# Fitting an antibody to a Rho-binding antiterminator

How does an antibody grip a surface that mixes acidic side chains, exposed backbone and small nonpolar patches? Covering the patches is favorable, but each polar group stripped of water needs a new partner. That is the problem posed by this site on the Rho-binding antiterminator from Chitinophaga.

Target sequence: MNNSKITYTPIDCNYYDRLEAWATGQILCHIIFKSTPLQGDLSTYDGYIKNLFTINGEEFMELDNGRHLRLDQLVSVNGIALVQNQCKI

Starting antibody Fv: VH: QVQLVQSGAEVKKPGASVKVSCKASGYDFTIYVLNWMRQAPGQGLEWMGWILHDGGRPKYADKFQGRVTFTLDTSISTAYMELSRLRSDDTAVYYCARGQRRTRYFLYWGQGTLVTVSS VL: DVVMTQSPLSLPVTLGQPASISCRSSQSLLTEYGEQFLHWYLQKPGQSPQLLIYKVSNRASGVPDRFSGSGSGTDFTLKISRVEAEDVGVYYCMQKSITFATFGQGTKLEIK

Predicted complex (target, then binder):
């Protein structure tokens, strides 16, 4: 079992756009996430999404405390559960 | 499919206010940030700010702070930009644009609303 | 505040010849994560602006391959390999942070 390198699949386009809207609007977010993608203990964070960014095809958020989450670590944000569908541009 | 349709041209006197509408269709109006830009005759584009449903206070560029107000009516998917204490140098075409995607560009623009301020 | 400066502001070009437009930012647009949100728009006469190039070098859907973008940091370039009559208009670069956007002054491309 290789816990360190789970292949990233992009999250739903509308979900990503919602995260970006909350980051842009500086909306207080209640974030529930796993410590690693697909596995790990649930954690919570109350704060702001400072930025969204992409490295090598993987999408991340930066929180206002400096923490980075790969977007597939998310369980929910503001009570809206993560959705993973094809993104259409 | 995605469309932003703005209200018609306006002629105003200095000191008055103008309210431009931008009606959205073809997408979930409540998810995306809506940006406002303007363009004075013969001049470049100028970003004025943005508004988001449930996004807290609107953001205004410093130049317009105190004179511009953005509002939304989500029941009719319409955004409004109101500019007060108009001056002749506020004569411009005003645009709304949807600004959200992973790439942060403005893909969908309204057709523009000419506001002329003259005595 | 990020200031975007374009040159030239007026660009007369002979049909079929190349064109090049420069855009410079007052501070580096390269994020700590390696992304650059620098975009190019074309505003044809009487029309709203339309997206041409996004994130420095990616052509928007339907944009001909004679258009290309390049650059990094503070210096960016839009090139047209062979100017056609339909390319007339005003070209704008724009940077967008998560919060703020800034346009260059525009470059008016005309056929001489």
């Amino acid at each position: 079992m290789n816990n360190s390198k789970i292949t990233y699949t992009p999250i739903d386009c509308n979900y990503y756009d919602r995260l970006e809207a909350w980051a842009t609007g500086q909306i207080l977010c209640h974030i529930i996430f796993k410590s690693t993608p697909l596995q790990g203990d649930l954690s919570t964070y109350d704060g702001y999404i400072k930025n969204l960014f992409t490295i090598n095809g993987e999408e991340f958020m930066e929180l206002d405390n400096g923490r980075h989450l790969r977007l597939d670590q998310l369980v929910s944000v503001n009570g809206i559960a993560l959705v993973q569908n094809q993104c259409k541009i | 499919q995605v469309q932003l349709v703005q209200s018609g041209a306006e002629v105003k006197k200095p000191g008055a206010s103008v309210k431009v509408s931008c009606k959205a269709s073809g997408y979930d109006f409540t998810i995306y940030v809506l940006n406002w830009m303007r363009q004075a005759p013969g001049q470049g584009l100028e970003w004025m700010g943005w508004i988001l449903h449930d996004g807290g206070r609107p953001k205004y560029a410093d130049k317009f702070q105190g004179r511009v107000t953005f509002t939304l009516d989500t029941s009719i998917s319409t955004a409004y930009m109101e500019l007060s204490r108009l001056r002749s140098d506020d004569t411009a075409v005003y645009y709304c644009a949807r600004g959200q995607r992973r790439t942060r560009y403005f893909l969908y623009w309204g057709q523009g609303t000419l506001v002329t301020v003259s005595s | 505040d990020v200031v975007m400066t374009q040159s030239p502001l007026s660009l007369p070009v002979t049909l079929g010849q190349p064109a090049s437009i420069s855009c410079r930012s007052s501070q580096s647009l390269l994020t700590e994560y390696g992304e650059q949100f620098l975009h190019w728009y074309l505003q044809k006469p009487g029309q709203s602006p339309q997206l041409l190039i996004y994130k420095v070098s990616n052509r928007a859907s339907g944009v001909p391959d004679r258009f290309s973008g390049s650059g990094s940091g503070t210096d960016f370039t839009l090139k047209i390999s062979r100017v056609e009559a339909e390319d007339v208009g005003v070209y704008y670069c724009m940077q967008k942070s998560i919060t703020f956007a800034t346009f260059g002054q525009g470059t008016k491309l005309e056929i001489k």

H: and L: mark the antibody's heavy and light chains, each numbered sequentially, and target residues have no prefix. All structures and binding effects here are computed, and none has been tested experimentally. Each candidate is built on and compared with the parent sequence, the best design so far.

## H:Arg102 to Ile

Against the parent sequence, H:Arg102 to Ile is predicted to make a poorer binder. This CDR-H3 arginine forms a salt bridge with Glu59, hydrogen-bonds to the Ile11 backbone and lies against Tyr16. The candidate has no reliable pose, but isoleucine cannot make those polar contacts, which probably explains the loss.

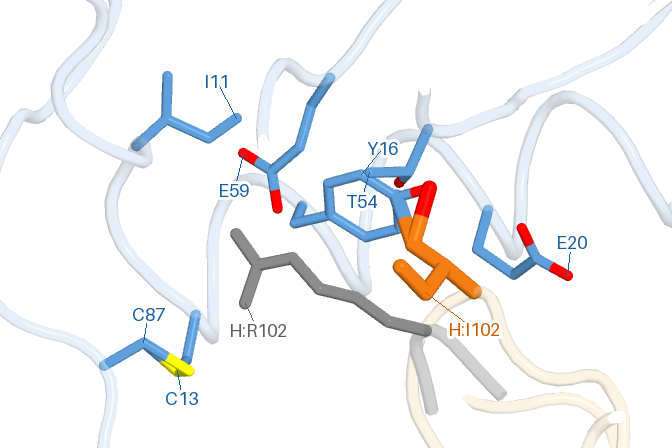
H:Arg102 to Ile, with the old side chain gray, the new one orange, and target residues including Ile11, Tyr16 and Glu59 blue. Each close-up shows one of several predicted models, with close polar atoms joined by dashes; the text follows the consensus of the predictions, so the two can differ.

## H:Arg101 to Leu

With H:Arg101 to Leu in place, predicted binding is about the same. This neighboring arginine only grazes Asp17, Glu20 and Lys88, while leucine rests against Asp17. A nonpolar contact seems to offer the acid little, and the edit is not kept.

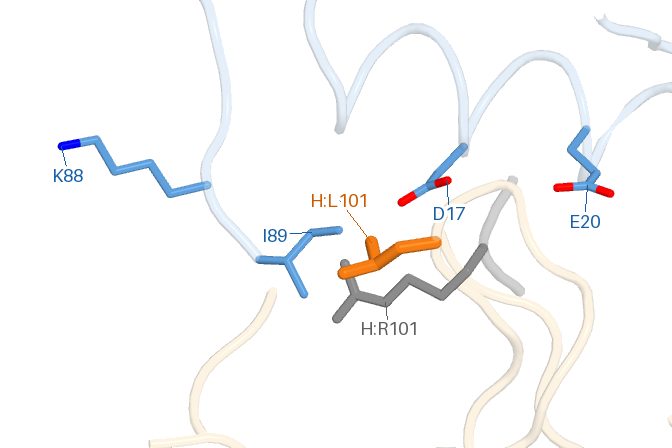
H:Arg101 to Leu beside Asp17, Glu20 and Lys88.

## L:Glu35 to Thr and L:Ile98 to Gln

Owing to L:Glu35 to Thr and L:Ile98 to Gln, the modeled complex weakens sharply. In CDR-L1, L:Glu35 touches Phe53 and Thr54 and bonds to the latter's backbone. In CDR-L3, L:Ile98 covers Ala23 and bonds through its own backbone to Thr24. The new contacts are uncertain, and neither edit can be singled out.

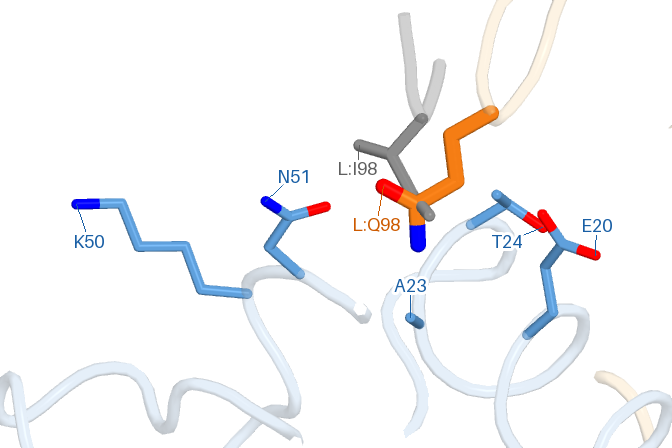
L:Ile98 to Gln near Ala23, Thr24 and Lys50.

## H:Trp50 to Thr and H:Arg104 to His

Together, H:Trp50 to Thr and H:Arg104 to His are predicted to leave a far poorer binder. The CDR-H2 tryptophan covers Thr24 and Gly25. The CDR-H3 arginine pairs with Glu20 and hydrogen-bonds to Asn51 and the Leu52 backbone. No dependable pose emerges, but threonine's small surface and histidine's shorter, mostly neutral side chain could both contribute.

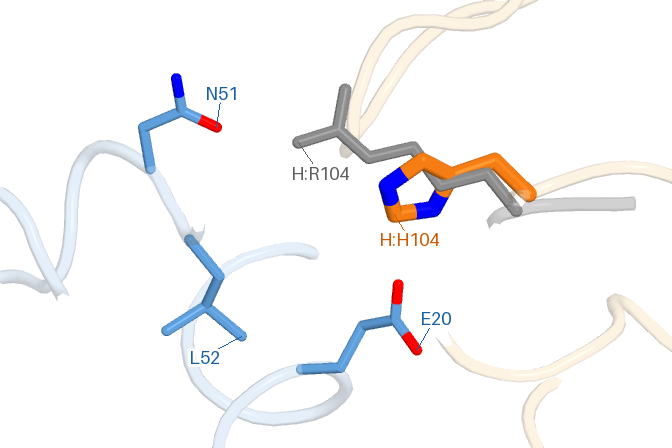
H:Arg104 to His beside Glu20, Asn51 and Leu52.

## H:Val33 to Tyr

With H:Val33 to Tyr, computed binding is much weaker. This CDR-H1 valine sits against Ala21 and Thr24 on the target helix. Tyrosine is plausibly too large for the space, though its placement is too uncertain to confirm a clash.

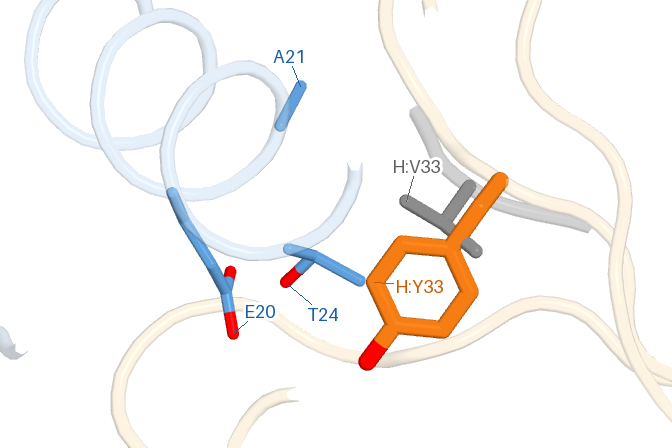
H:Val33 to Tyr beside Glu20, Ala21 and Thr24.

## L:Phe100 to Pro

Owing to L:Phe100 to Pro, the predicted complex weakens greatly. This CDR-L3 phenylalanine has no lasting target contact, and the candidate cannot be placed reliably. Proline restricts the backbone and removes an amide hydrogen, so it may distort the loop carrying L:Ile98.

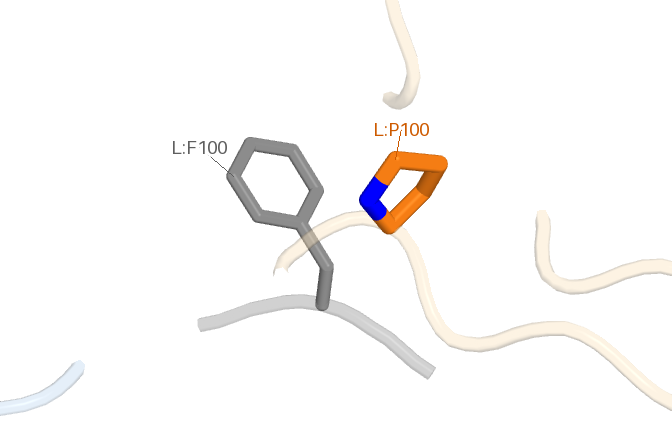
L:Phe100 to Pro laid onto the parent's pose, with no target residue close enough to draw.

## H:Arg101 to Ser

Against the parent sequence, H:Arg101 to Ser is predicted to make a far better binder. Where arginine only brushes the target, serine nestles against Cys13 and hydrogen-bonds to Asp17. H:Tyr32 also gains a bond to Asn14. A short hydroxyl side chain apparently satisfies Asp17 as neither arginine nor leucine does. This candidate becomes the parent sequence.

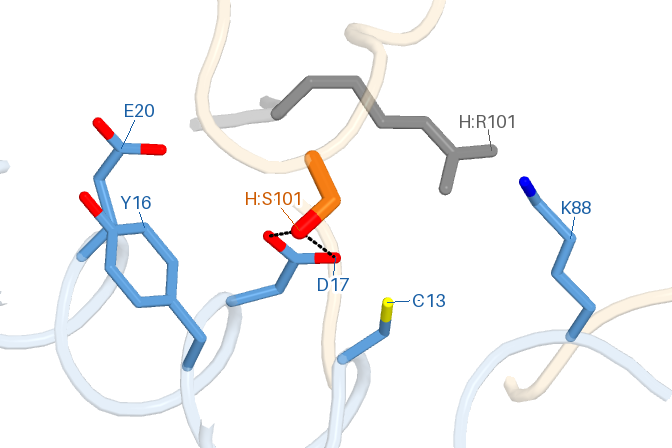
H:Arg101 to Ser beside Cys13, Tyr16 and Asp17.

## H:Pro58 to Thr

With H:Pro58 to Thr in place, predicted binding is stronger. Neither residue holds a target contact, but neighboring H:Arg57 now lies against Gly25 and Ile27 and bonds to the Gly25 backbone. Removing proline may let CDR-H2 bring that arginine into reach. The edit is carried forward.

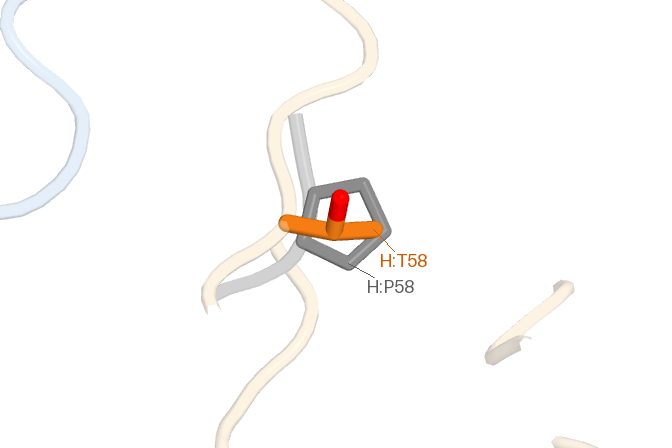
H:Pro58 to Thr, with no target residue in drawing range.

## H:Gly99 to Leu

After H:Gly99 to Leu, the modeled complex holds about as before. Neither residue at this CDR-H3 position engages the target. H:Arg104 gains packing against Glu20 without evident benefit, and glycine stays.

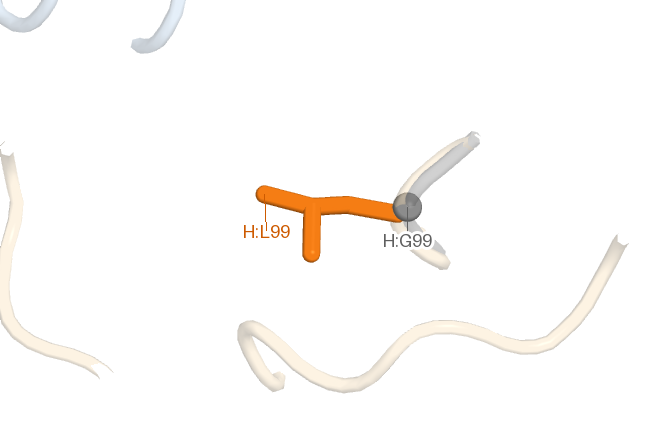
H:Gly99 to Leu, with no target residue near enough to show.

## L:Phe100 to Ser

L:Phe100 to Ser is predicted to leave binding essentially unchanged and is not kept. Serine also makes no steady contact, while H:Leu52 loses packing against Ile27 and H:Asp54 against Trp22. The tolerance suggests that the earlier penalty here comes from proline itself, with the aromatic ring being dispensable.

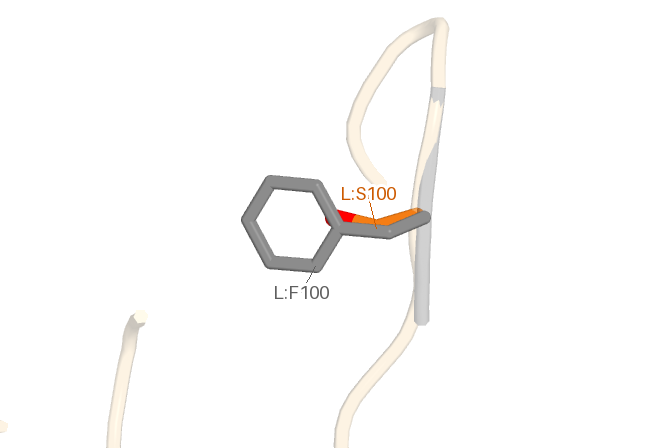
L:Phe100 to Ser, with no target residue in drawing range.

## H:Leu34 to Met

With H:Leu34 to Met, computed binding is about the same. The edit swaps similarly sized nonpolar side chains in CDR-H1, neither in steady contact with the target. Leucine stays.

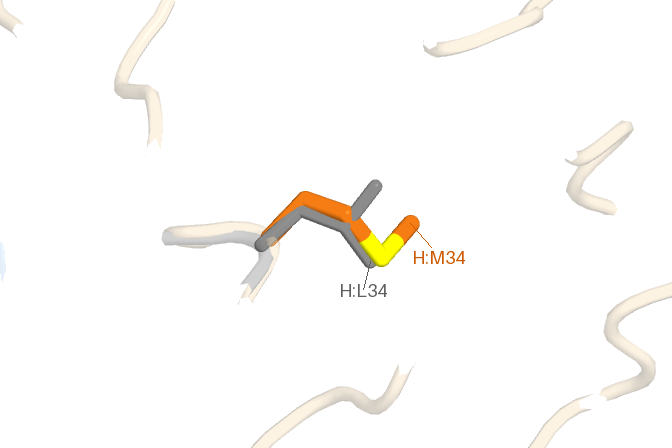
H:Leu34 to Met, with no target residue close enough to draw.

## H:Asp54 to Glu and H:Gly56 to Asn

After H:Asp54 to Glu and H:Gly56 to Asn in CDR-H2, the complex is expected to hold as before. Glutamate reproduces aspartate's hydrogen bond and packing with Trp22, and H:56 makes no steady contact either way. Neither edit is kept.

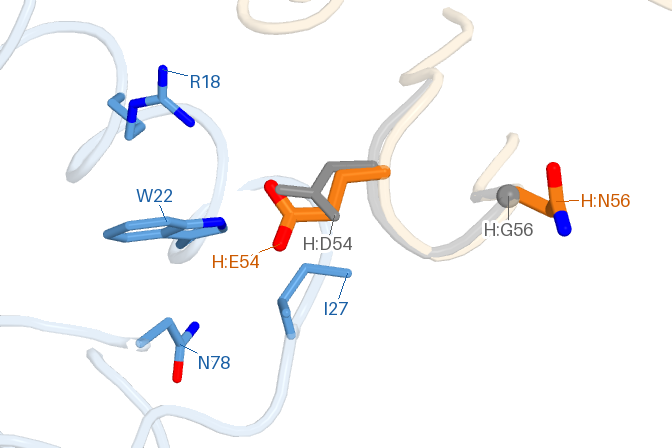
H:Asp54 to Glu and H:Gly56 to Asn, shown with Arg18, Trp22 and Ile27.

## H:Arg57 to Leu

Against the parent sequence, H:Arg57 to Leu is predicted to make a much poorer binder. Leucine still touches Gly25 and Ile27 but loses the hydrogen bonds to the Gly25 and Gln26 backbone, and L:Ile98 loses packing against Thr24. The end of this helix seems to need a hydrogen-bond donor as well as cover.

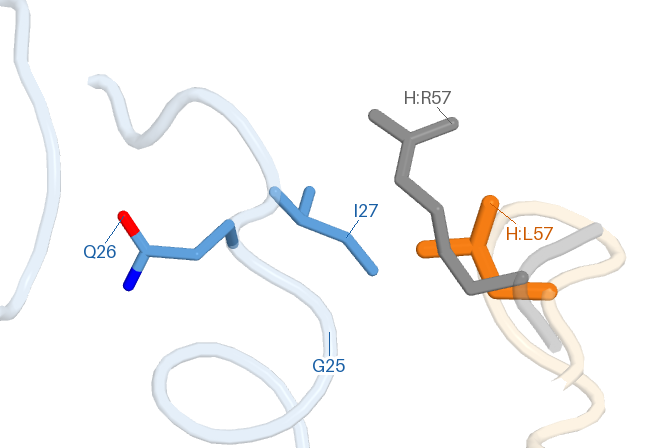
H:Arg57 to Leu beside Gly25, Gln26 and Ile27.

## H:Asp54 to Ala and L:Ala101 to Pro

With H:Asp54 to Ala and L:Ala101 to Pro, predicted binding is far weaker. H:Ala54 gives up Trp22 and only skims Ile27, while L:101 in CDR-L3 has no steady contact before or after. H:Arg104 also loses its Glu20 salt bridge and Leu52 bond, and L:Ile98 slips off Ala23. The lost Trp22 bond, a loop bent by proline, or both could be responsible.

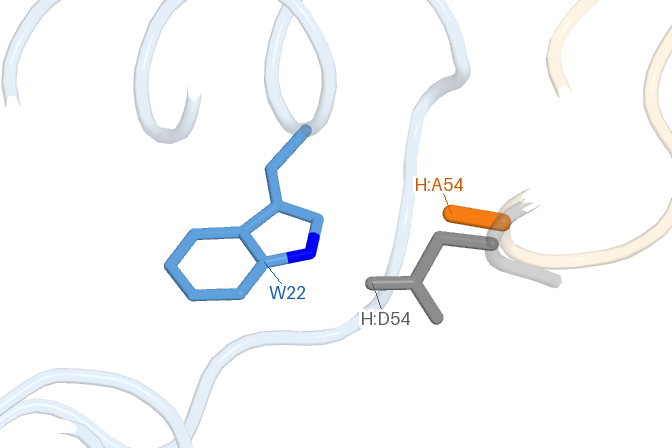
H:Asp54 to Ala beside Trp22.

## L:Ile98 to Leu

Following L:Ile98 to Leu, the modeled complex is about as stable as before. Leucine preserves the packing against Ala23 and Thr24 and the backbone bond to Thr24, so either branched shape appears to fit. Isoleucine stays.

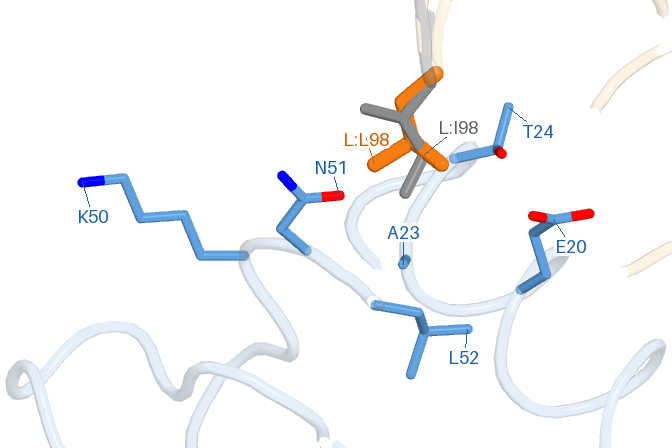
L:Ile98 to Leu beside Ala23 and Thr24.

## H:Gly55 to Phe and L:Ile98 to Asn

Together, H:Gly55 to Phe and L:Ile98 to Asn are predicted to leave a poorer binder. In CDR-H2, phenylalanine leans on Ile27, which glycine hardly reaches. Asparagine keeps the backbone bond to Thr24 but trades nonpolar packing for a bond to the Lys50 backbone. Elsewhere, H:Leu52 leaves Ile27, and H:Arg104 loses its bond to the target's Leu52. The losses seem to outweigh the gains, though neither edit is tested alone.

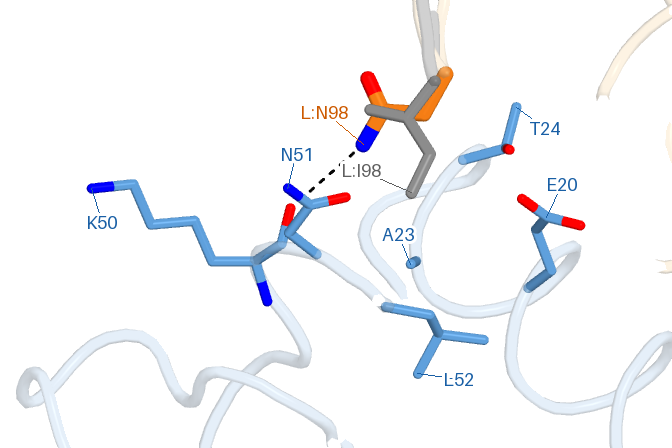
L:Ile98 to Asn near Ala23, Thr24 and Lys50.

## H:Tyr105 to Ala and L:Phe100 to Ser

With H:Tyr105 to Ala and L:Phe100 to Ser in place, predicted binding is stronger, and both edits are kept. Neither position holds a target contact before or after. Serine alone is neutral, which points to the CDR-H3 alanine or the combination. H:Arg104 gains packing against Glu20, but it also does so in the neutral H:Gly99 to Leu candidate, so contacts leave this gain unexplained.

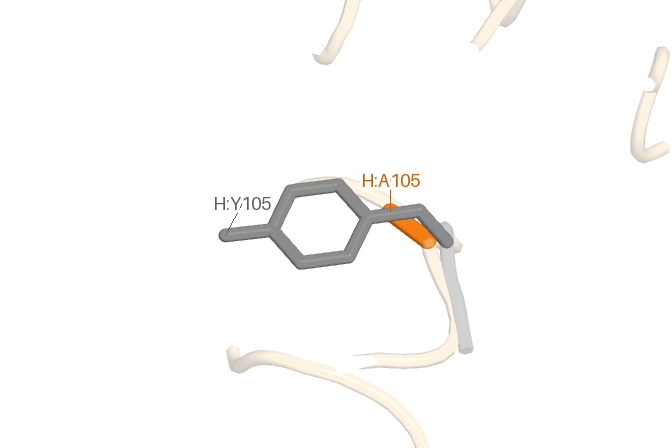
H:Tyr105 to Ala, with no target residue near enough to show.

## The resulting design

The best design combines H:Pro58 to Thr, H:Arg101 to Ser, H:Tyr105 to Ala and L:Phe100 to Ser. It is predicted to bind far better than the start, with a confidently modeled interface.

Final sequence: VH: QVQLVQSGAEVKKPGASVKVSCKASGYDFTIYVLNWMRQAPGQGLEWMGWILHDGGRTKYADKFQGRVTFTLDTSISTAYMELSRLRSDDTAVYYCARGQSRTRAFLYWGQGTLVTVSS VL: DVVMTQSPLSLPVTLGQPASISCRSSQSLLTEYGEQFLHWYLQKPGQSPQLLIYKVSNRASGVPDRFSGSGSGTDFTLKISRVEAEDVGVYYCMQKSITSATFGQGTKLEIK

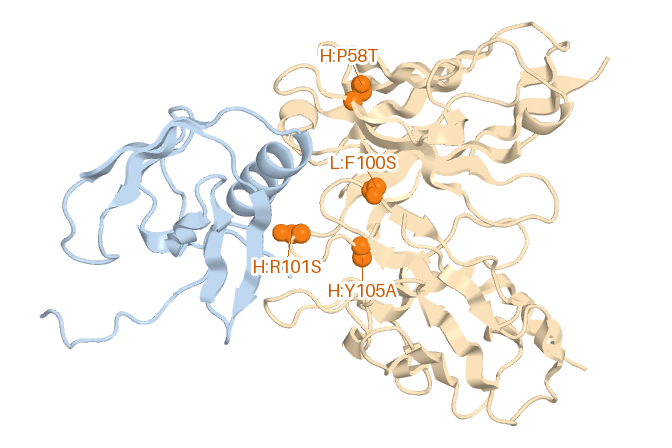
The final complex, with the target pale blue, the binder pale orange and side chains that differ from the start as orange spheres.

## What this target wants

The predictions favor well-placed partners for the target's acids and exposed backbone: serine at H:101 for Asp17, arginine at H:102 for Glu59 and Ile11, and arginine at H:57 for Gly25 and Gln26. Paired edits give less direct support for arginine at H:104 facing Glu20, either acid at H:54 beside Trp22, and glutamate at L:35 on Thr54.

Along the helix, the models favor nonpolar cover from a compact valine at H:33, isoleucine or leucine at L:98, and probably tryptophan at H:50. H:Tyr32 and L:Tyr33 add both packing and hydrogen bonds, though neither is varied. Behind the interface, the preference is for threonine at H:58 and for alanine at H:105 paired with serine at L:100.

The predictions argue against a bulky ring at H:33, proline at L:100 and possibly L:101, and nonpolar replacements for the arginines that hydrogen-bond to the target.